Engineer: The target is a type I site-specific deoxyribonuclease from the Leptolyngbya group, possibly a single domain of it: MVQAVSKYIVSLNQVHEKFGLRRAEDDRFFTEWREDFVQLSAEEKARLDLIKQRYDYQQADSPMLEETAKVLIVSPLLDLAGFYEPPFRFRAEIAVSFEFEDEEEIQGRIDALVIQQRFWVLVVEAKQTKASIEVGIPQLLTYMAANPNPQQAVFGLVTNGSSFAFAKVLEQTYDFSDVYSLISRRNQLYDVLSVMKKIGTLIVSR

The starting binder is a nanobody, numbered sequentially along its chain: QVQLVESGGGLVQAGGSLRLSCAASGSTFRFLSMGWYRQAPGKQRELVAAIILNSIIDYADSVKGRFTLSRDNAKNTVYLQMNSLKPEDTAVYYCNVANGKSYWGQGTQVTVSS

Here is the predicted structure of the unmutated complex.
């Protein structure tokens, strides 16, 4: 039987059991999201304010669809972070397959976007009943566990268009950032973009 | 328990070709990534090529266009076809597979003479 990753791997326990991942024991593992912040220009902040204004307008009637969040929120963030330009290699909607032991093959297109094979961006659907970005975390960690260079950190971002959380995996340890939100009065996309730009410097450096 | 066996190394003249193979065995065969790393004397181990999620193929810039990574799922084997070899390609080549945990082969020597 063929199953999508999002239907097969739905819990942190499955991630731990199948991939041997462990959450960091303290807050010193993933510091990149909160230290040595990248400064944003006035132009970048103005663009981020526009993204938030578009979010507020479109969200007013109903929760944002995954495809809408990709177009209105994620794609402009990737552009502002510089990920569409050299030296970054960007890929989206990748067909994948893998299989565990004597169980079913997991196949499908990845909903995720990937930069340099080291930064995975997963957009999840928001409209199901108070669904949080947490529903995407097992899937995001699965993609990050595919890291071909196990001694290099791999980063992730999960979002539903309104909430954002970053992740880091190194070897078999993982941890998360705080959650950022567009519903706050202060535009937290400033923080999101700063983290994305920081990750960009880390994944191209030696 | 996962075991990786590399083969196909050897001595070759510059401009020549070699094909490395890595056969994986053990209780869990389907990995999220499989690939090749190399380590020259006095240098750090570097990625050469990897298949990620059975779809994304990543090559080091220094080998792109000359090396081709491929996979035979029926034999649980990954291959590295190395063409247009240069003395700078001289290294021990290690097979690597990962599924959250990383597994390494013992390495196979590739020596390219000028």
């Amino acid at each position: 039987m063929v199953q999508a990753v999002s239907k097969y791997i739905v819990s942190l326990n499955q991630v731990h059991e199948k991939f041997g991942l462990r959450r960091a024991e303290d807050d010193r593992f993933f510091t990149e999201w909160r230290e040595d912040f990248v400064q944003l220009s006035a132009e970048e902040k103005a663009r981020l304010d526009l993204i938030k204004q578009r979010y507020d307008y479109q969200q007013a009637d109903s929760p944002m669809l995954e495809e809408t969040a990709k177009v209105l929120i994620v794609s402009p963030l990737l552009d502002l972070a510089g990920f569409y330009e050299p030296p970054f290699r960007f890929r989206a909607e990748i067909a994948v397959s893998f299989e565990f032991e004597d169980e079913e093959e997991i196949q499908g297109r990845i909903d995720a976007l990937v930069i340099q094979q080291r930064f995975w961006v997963l957009v999840v659907e928001a409209k199901q009943t108070k669904a949080s970005i947490e529903v995407g975390i097992p899937q995001l960690l699965t993609y990050m566990a595919a890291n071909p260079n196990p001694q290099q950190a791999v980063f992730g971002l999960v979002t539903n268009g309104s909430s954002f959380a970053f992740a880091k995996v190194l070897e078999q340890t993982y941890d998360f950032s705080d959650v950022y939100s567009l519903i706050s009065r202060r535009n937290q996309l400033y923080d999101v973009l700063s983290v994305m730009k920081k990750i960009g410097t880390l994944i191209v450096s030696r | 328990q996962v075991q990786l066996v590399e083969s196909g190394g050897g001595l070759v003249q510059a401009g020549g070709s070699l094909r490395l193979s890595c056969a994986a065995s053990g209780s869990t065969f389907r990995f999220l990534s499989m690939g090749w790393y190399r380590q020259a004397p006095g240098k750090q181990r570097e990625l050469v090529a990897a298949i990620i999620l059975n779809s994304i193929i990543d090559y080091a810039d220094s080998v792109k266009g000359r090396f081709t990574l491929s996979r035979d799922n029926a034999k649980n084997t990954v291959y590295l076809q190395m063409n247009s070899l240069k003395p700078e390609d001289t290294a021990v080549y290690y097979c690597n597979v990962a599924n959250g945990k990383s597994y390494w082969g013992q390495g196979t020597q590739v020596t390219v003479s000028s």

How does it sit?

Analyst: The binder's CDR2 lies along a target strand, with Leu53 and Ser55 hydrogen bonding to the backbone at the target's Ser97 and Ala95. CDR1 reaches the target's Phe19, Phe98 and Glu99, while CDR3 and the framework meet the stretch from Ala145 to Pro150. All the structures and outcomes here are model predictions, untested by experiment.

Engineer: The first trial is K101R. The binder's Lys101, in CDR3, rests against the target's Gln172. Does the mutation improve predicted binding?

Analyst: No, it stays about the same. Arg101 hydrogen bonds to the target's backbone at Glu17 and Phe19, and the binder's Arg71 gains a salt bridge with the target's Glu99. These contacts bring no clear benefit, so the starting design remains the parent.

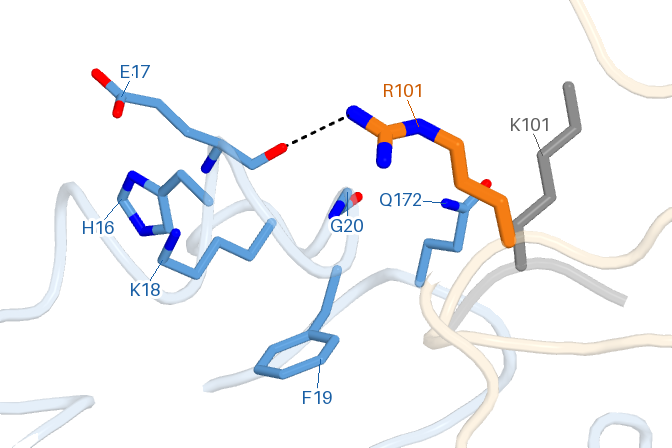
K101R near the target's Glu17, Phe19 and Gln172, with the old side chain gray, the new one orange and target residues blue. Here and below, any dashes link polar atoms that lie close in one sampled model; the text follows the consensus of the predictions, so the two can differ.

Engineer: The binder's Ile56, in CDR2, nestles against the target's Ile94 and Trp120. Tell me plainly whether I56Y helps or harms.

Analyst: It harms predicted binding. Tyr56 lies against the target's Arg91 and Ile115 instead, which suggests the ring cannot fit the hydrophobic spot that isoleucine fills.

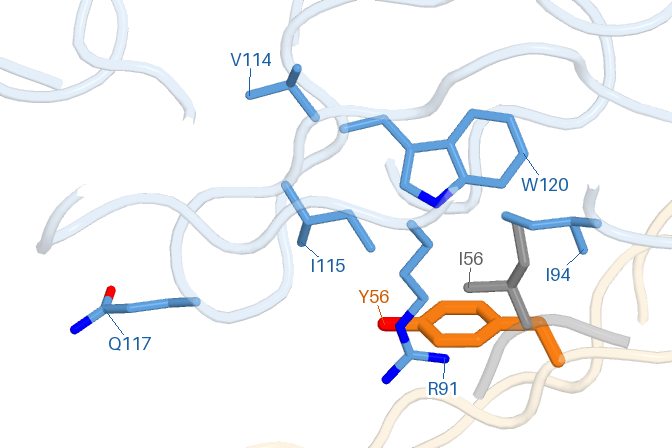
I56Y with the target's Arg91, Ile94, Ile115 and Trp120.

Engineer: The binder's Ser27, in CDR1, makes no lasting contact with the target. Should I prioritize S27G?

Analyst: There is no particular reason to, as modelled binding is essentially unchanged. Glycine makes no lasting contact either, and the parent stays.

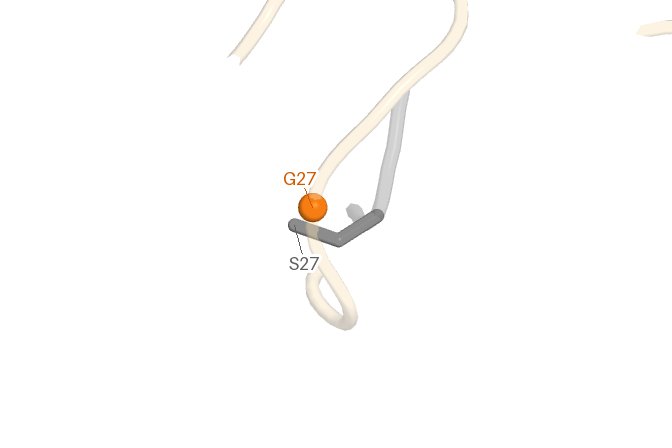
S27G, with no target residue near enough to draw.

Engineer: What is the net effect of S27G+S33Y? The binder's Ser33, also in CDR1, just grazes the target's Ala146, Asn147 and Pro148.

Analyst: A large predicted loss, with no reliable placement of the binder. Since S27G alone is neutral, S33Y is the likely cause. There may be no room for a ring so near the target's surface.

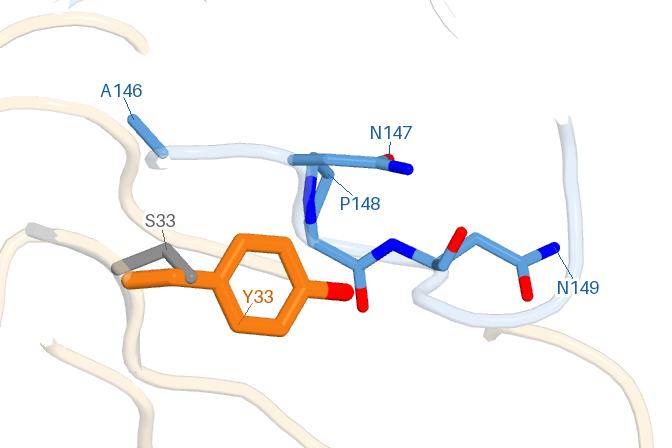
S33Y, overlaid on the parent's pose, beside the target's Ala146 to Asn149.

Engineer: Does S27A+S33E, replacing the same two serines, make it bind better?

Analyst: No, it is predicted to bind worse. The binder shifts to a different pose, with Glu33 against the target's Pro148 and Ala27 still out of contact. Position 33 is the likelier culprit, though this pair doesn't isolate it.

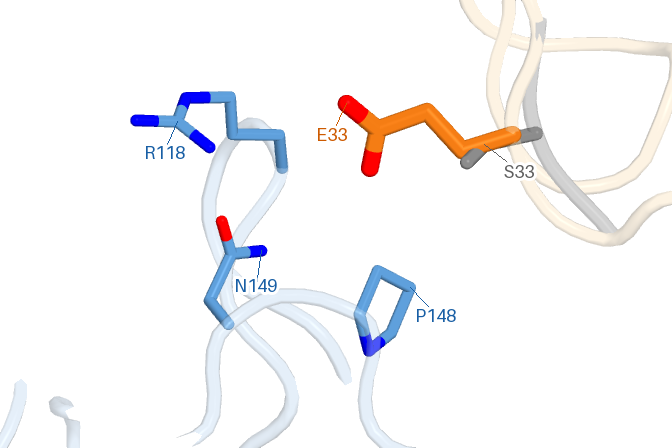
S33E near the target's Arg118, Pro148 and Asn149, with the parent overlaid on the new pose.

Engineer: And S33A alone, at that light contact with the target's Ala146 to Pro148: help or harm?

Analyst: Harm, in the model. Ala33 leans on the target's Pro148, and the pose again changes. Alanine is small, so bulk cannot be the whole problem here. Serine's hydroxyl may matter in this parent, but the contacts don't show how.

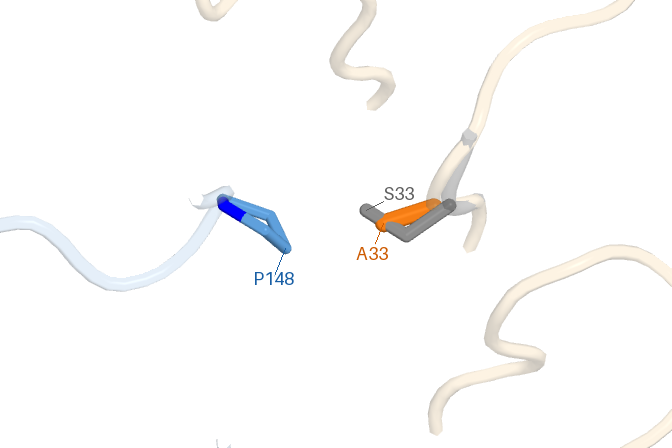
S33A beside the target's Pro148, with the parent overlaid on the new pose.

Engineer: The binder's Arg30, in CDR1, lies against the target's Glu99 and forms a salt bridge with it. Is R30G worth prioritizing?

Analyst: Yes, predicted binding rises, and this becomes the parent. Gly30 only brushes the target's Glu99 and Phe100, so the contacts don't explain the gain. An exposed salt bridge can be worth little once its partners give up water and mobility, and the loop may settle more easily without arginine.

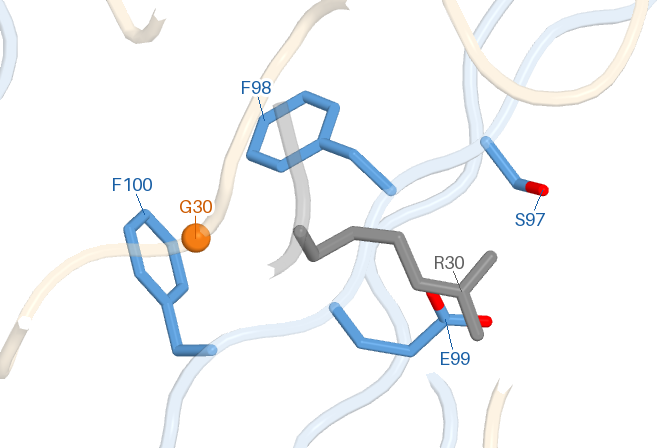
R30G beside the target's Ser97 to Phe100.

Engineer: The binder's Leu32, in CDR1, sits among the target's Phe19, Phe98, Ala145 and Ala146. What is the net effect of L32R?

Analyst: A large loss in computed binding, and the model finds no convincing pose. That pocket is nonpolar, so arginine would probably bury a charge with nothing to balance it.

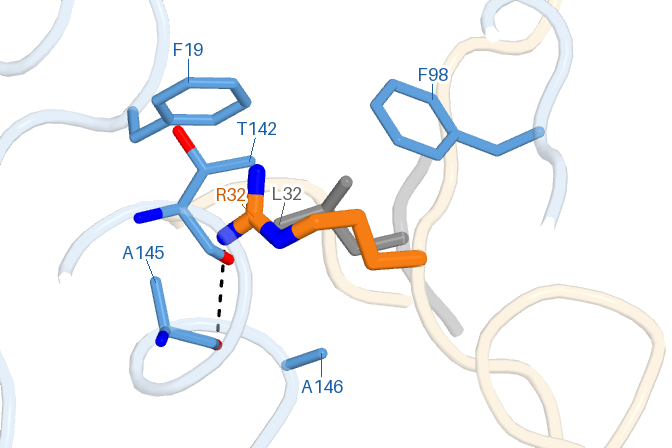
L32R among the target's Phe19, Phe98, Thr142, Ala145 and Ala146.

Engineer: Does I56D improve binding, with aspartate replacing the isoleucine that meets the target's Ile94 and Trp120?

Analyst: No, it is predicted to bind far worse, with no trustworthy pose. Aspartate likely gives up the hydrophobic contact and pays heavily to shed its water there.

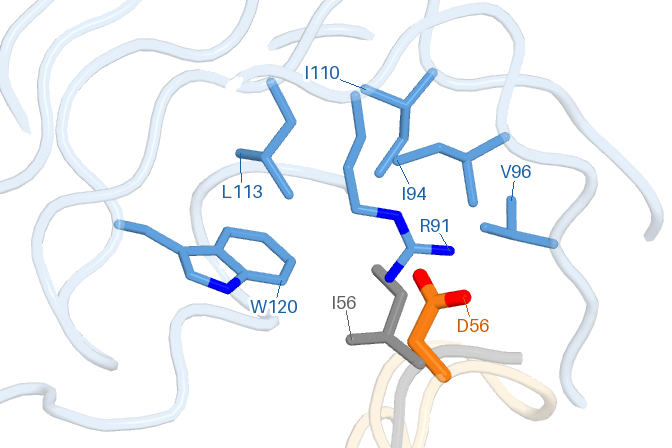
I56D, overlaid on the parent's pose, near the target's Arg91, Ile94 and Trp120.

Engineer: The binder's Asp58, in CDR2, rests against the target's Arg118, and in this parent Lys101 skims the target's Phe19, Gly20 and Gln172. Does D58E+K101R help or harm?

Analyst: It helps predicted binding, and both mutations join R30G in the parent. Glu58 keeps the Arg118 contact and adds a salt bridge with the target's Arg89, plausibly through its longer reach. Arg101 hydrogen bonds to the target's backbone at Glu17 and Lys18, where the end of a helix can offer free carbonyls. K101R alone is neutral in the starting design, but neither mutation is tried singly alongside R30G, so the credit belongs to the pair.

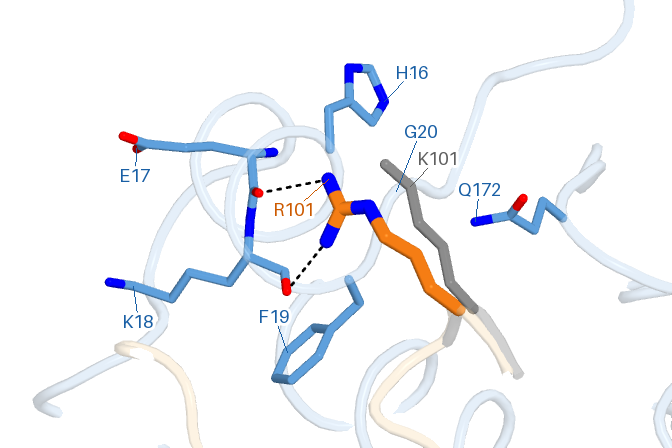
K101R beside the target's His16 to Gly20 and Gln172.

Engineer: The binder's Ile56 still touches the target's Ile94 and Trp120. Should I prioritize I56P?

Analyst: No, expected binding falls sharply, and the binder has no well-defined position. Proline is nonpolar, but it is shorter, constrains the backbone and lacks an amide hydrogen. It may both underfill the site and distort CDR2.

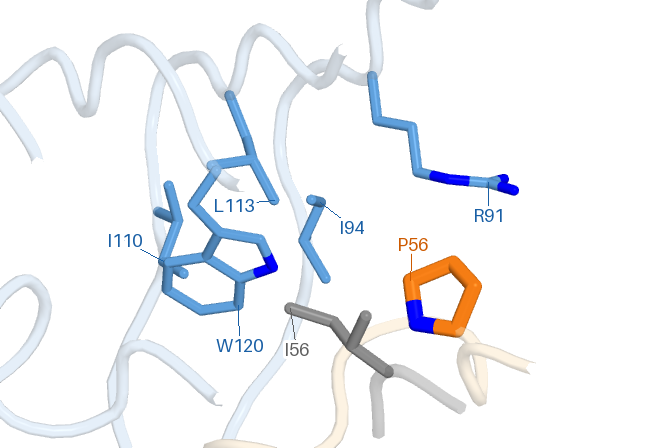
I56P, overlaid on the parent's pose, near the target's Ile94, Leu113 and Trp120.

Engineer: The binder's Gly30 lightly touches the target's Glu99 and Phe100, and Ser33 now grazes only Ala146. What is the net effect of G30A+S33G?

Analyst: Essentially none is predicted, so the parent stays. Ala30 meets the target's Phe98 and Phe100, Gly33 has no persistent contact, and the binder's Phe29 loses the target's Lys18. Gains and losses may cancel, but serine at 33 is evidently not indispensable in this combination.

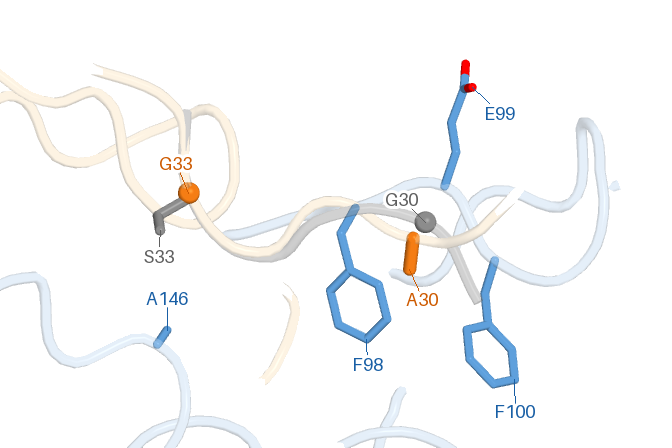
G30A+S33G with the target's Phe98, Glu99, Phe100 and Ala146.

Engineer: Does G30W, at that same lightly touching glycine, give better binding?

Analyst: No, modelled binding stays about level. Trp30 spreads across the target's Lys18, Phe19, Phe98 and Phe100, while the binder's Phe29 loses Lys18 and Phe100. One ring seems to take over from another. The binder's Lys64 also approaches the target's like-charged Arg89. With so large a residue tolerated, the R30G gain may owe more to losing arginine than to being small.

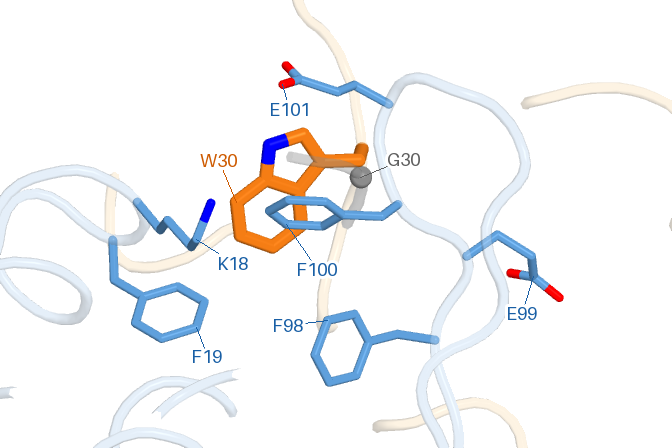
G30W with the target's Lys18, Phe19, Phe98 and Phe100.

Engineer: The binder's Phe29, in CDR1, lies against the target's Lys18 and Phe100, and Leu32 fills the pocket between Phe19, Phe98, Ala145 and Ala146. Tell me whether F29Y+L32M helps or harms.

Analyst: Neither, really, by the prediction. Tyr29 keeps the old contacts and adds the target's Glu101, while Met32 meets the same residues as leucine. Both appear to preserve the chemistry their sites need, and the parent is unchanged.

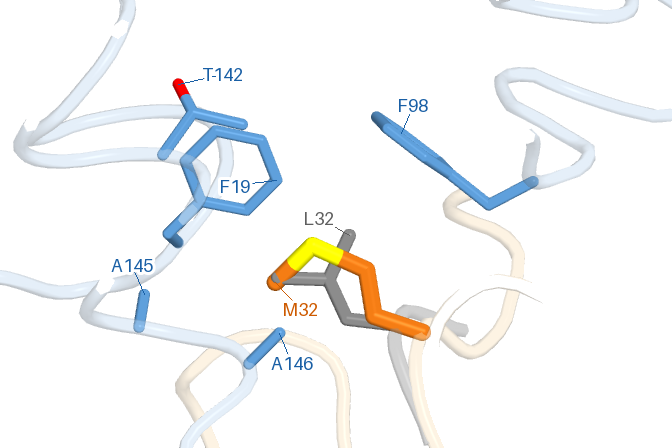
L32M among the target's Phe19, Phe98, Ala145 and Ala146.

Engineer: The binder's Leu53 sits against the target's Val96, Phe98 and Ala146, and bonds backbone to backbone with Ser97. The binder's Asn99, in CDR3, brushes the target's Lys18 and Phe19. Should I prioritize L53Y+N99I?

Analyst: No, predicted binding drops steeply, with no dependable pose. Tyrosine could crowd the leucine's site and disturb the backbone pairing, but N99I could also be responsible.

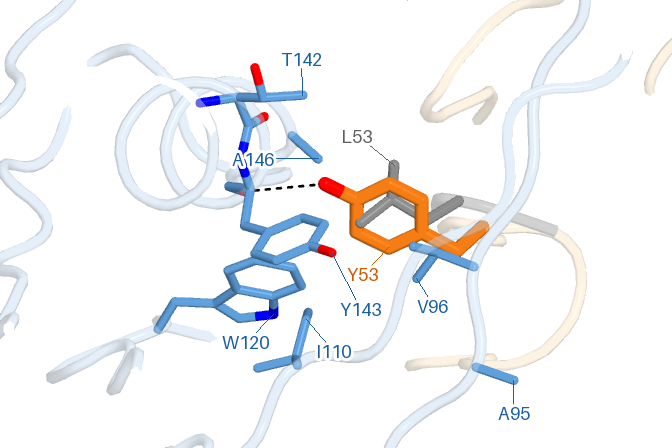
L53Y near the target's Val96, Trp120, Tyr143 and Ala146.

Engineer: What is the net effect of F31R+N99Y? The binder's Phe31, in CDR1, has only slight contact with the target's Phe98 and Glu99, as Asn99 does with Lys18 and Phe19.

Analyst: A large predicted loss, and the model cannot place the binder with confidence. Such light contacts don't explain it. Phe31 may support the shape of CDR1, or Asn99 may be hard to replace, since both pairs that change it fare badly. Neither idea is isolated.

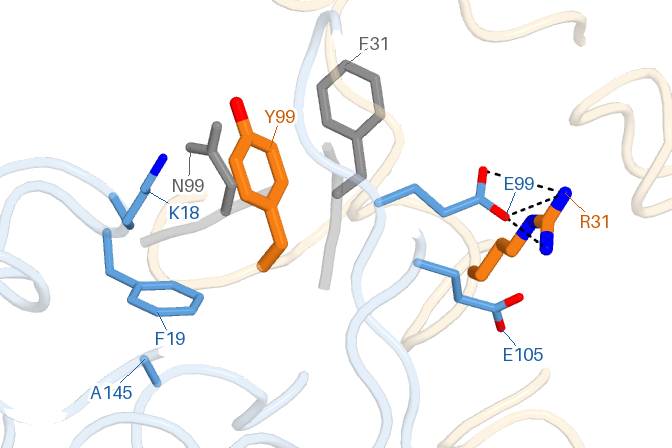
F31R+N99Y with the target's Lys18, Phe19, Glu99, Glu105 and Ala145.

Engineer: Does F29I improve binding, replacing the ring that lies against the target's Lys18 and Phe100?

Analyst: No, computed binding is about the same. Ile29 gives up both contacts and just grazes the target's Glu101, which suggests the ring contributes little.

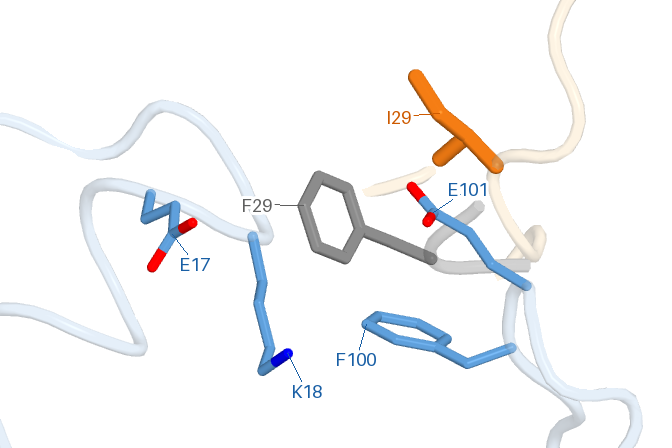
F29I near the target's Glu17, Lys18, Phe100 and Glu101.

Engineer: Which design is best overall?

Analyst: The one carrying R30G+D58E+K101R. It is predicted to bind far better than the start, though its modelled interface is only moderately confident. Its sequence is: QVQLVESGGGLVQAGGSLRLSCAASGSTFGFLSMGWYRQAPGKQRELVAAIILNSIIEYADSVKGRFTLSRDNAKNTVYLQMNSLKPEDTAVYYCNVANGRSYWGQGTQVTVSS

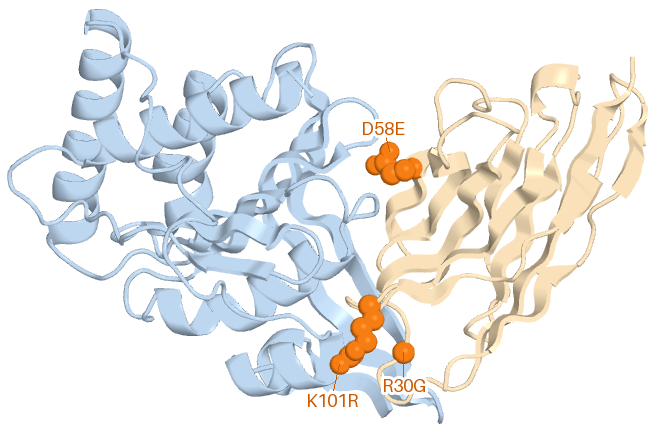
The final complex, with the target pale blue, the binder pale orange and the changes at positions 30, 58 and 101 as orange spheres.

Engineer: What does this target want from a binder?

Analyst: The predictions favor a closely fitted hydrophobic core. The binder needs leucine, or perhaps methionine, at 32 for the target's Phe19 and Phe98 pocket, and isoleucine at 56 against Ile94 and Trp120. The binder's Ile52 and Leu53 complete that core, while positions 53 to 55 hydrogen bond along the target's strand.

Around the core, they favor the binder's Glu58 and Arg101 together, reaching the target's Arg89 and the backbone at Glu17 and Lys18. Glycine is preferred to arginine at 30, and in the final design the target's Glu99 pairs with the binder's Asn54 and Arg71 instead. Binder positions 27 and 29 look forgiving.

They disfavor arginine at 32, tyrosine, aspartate or proline at 56, and tyrosine, alanine or probably glutamate at 33. The binder's Phe31, Leu53 and Asn99 are safest left alone, though that evidence comes only from paired mutations.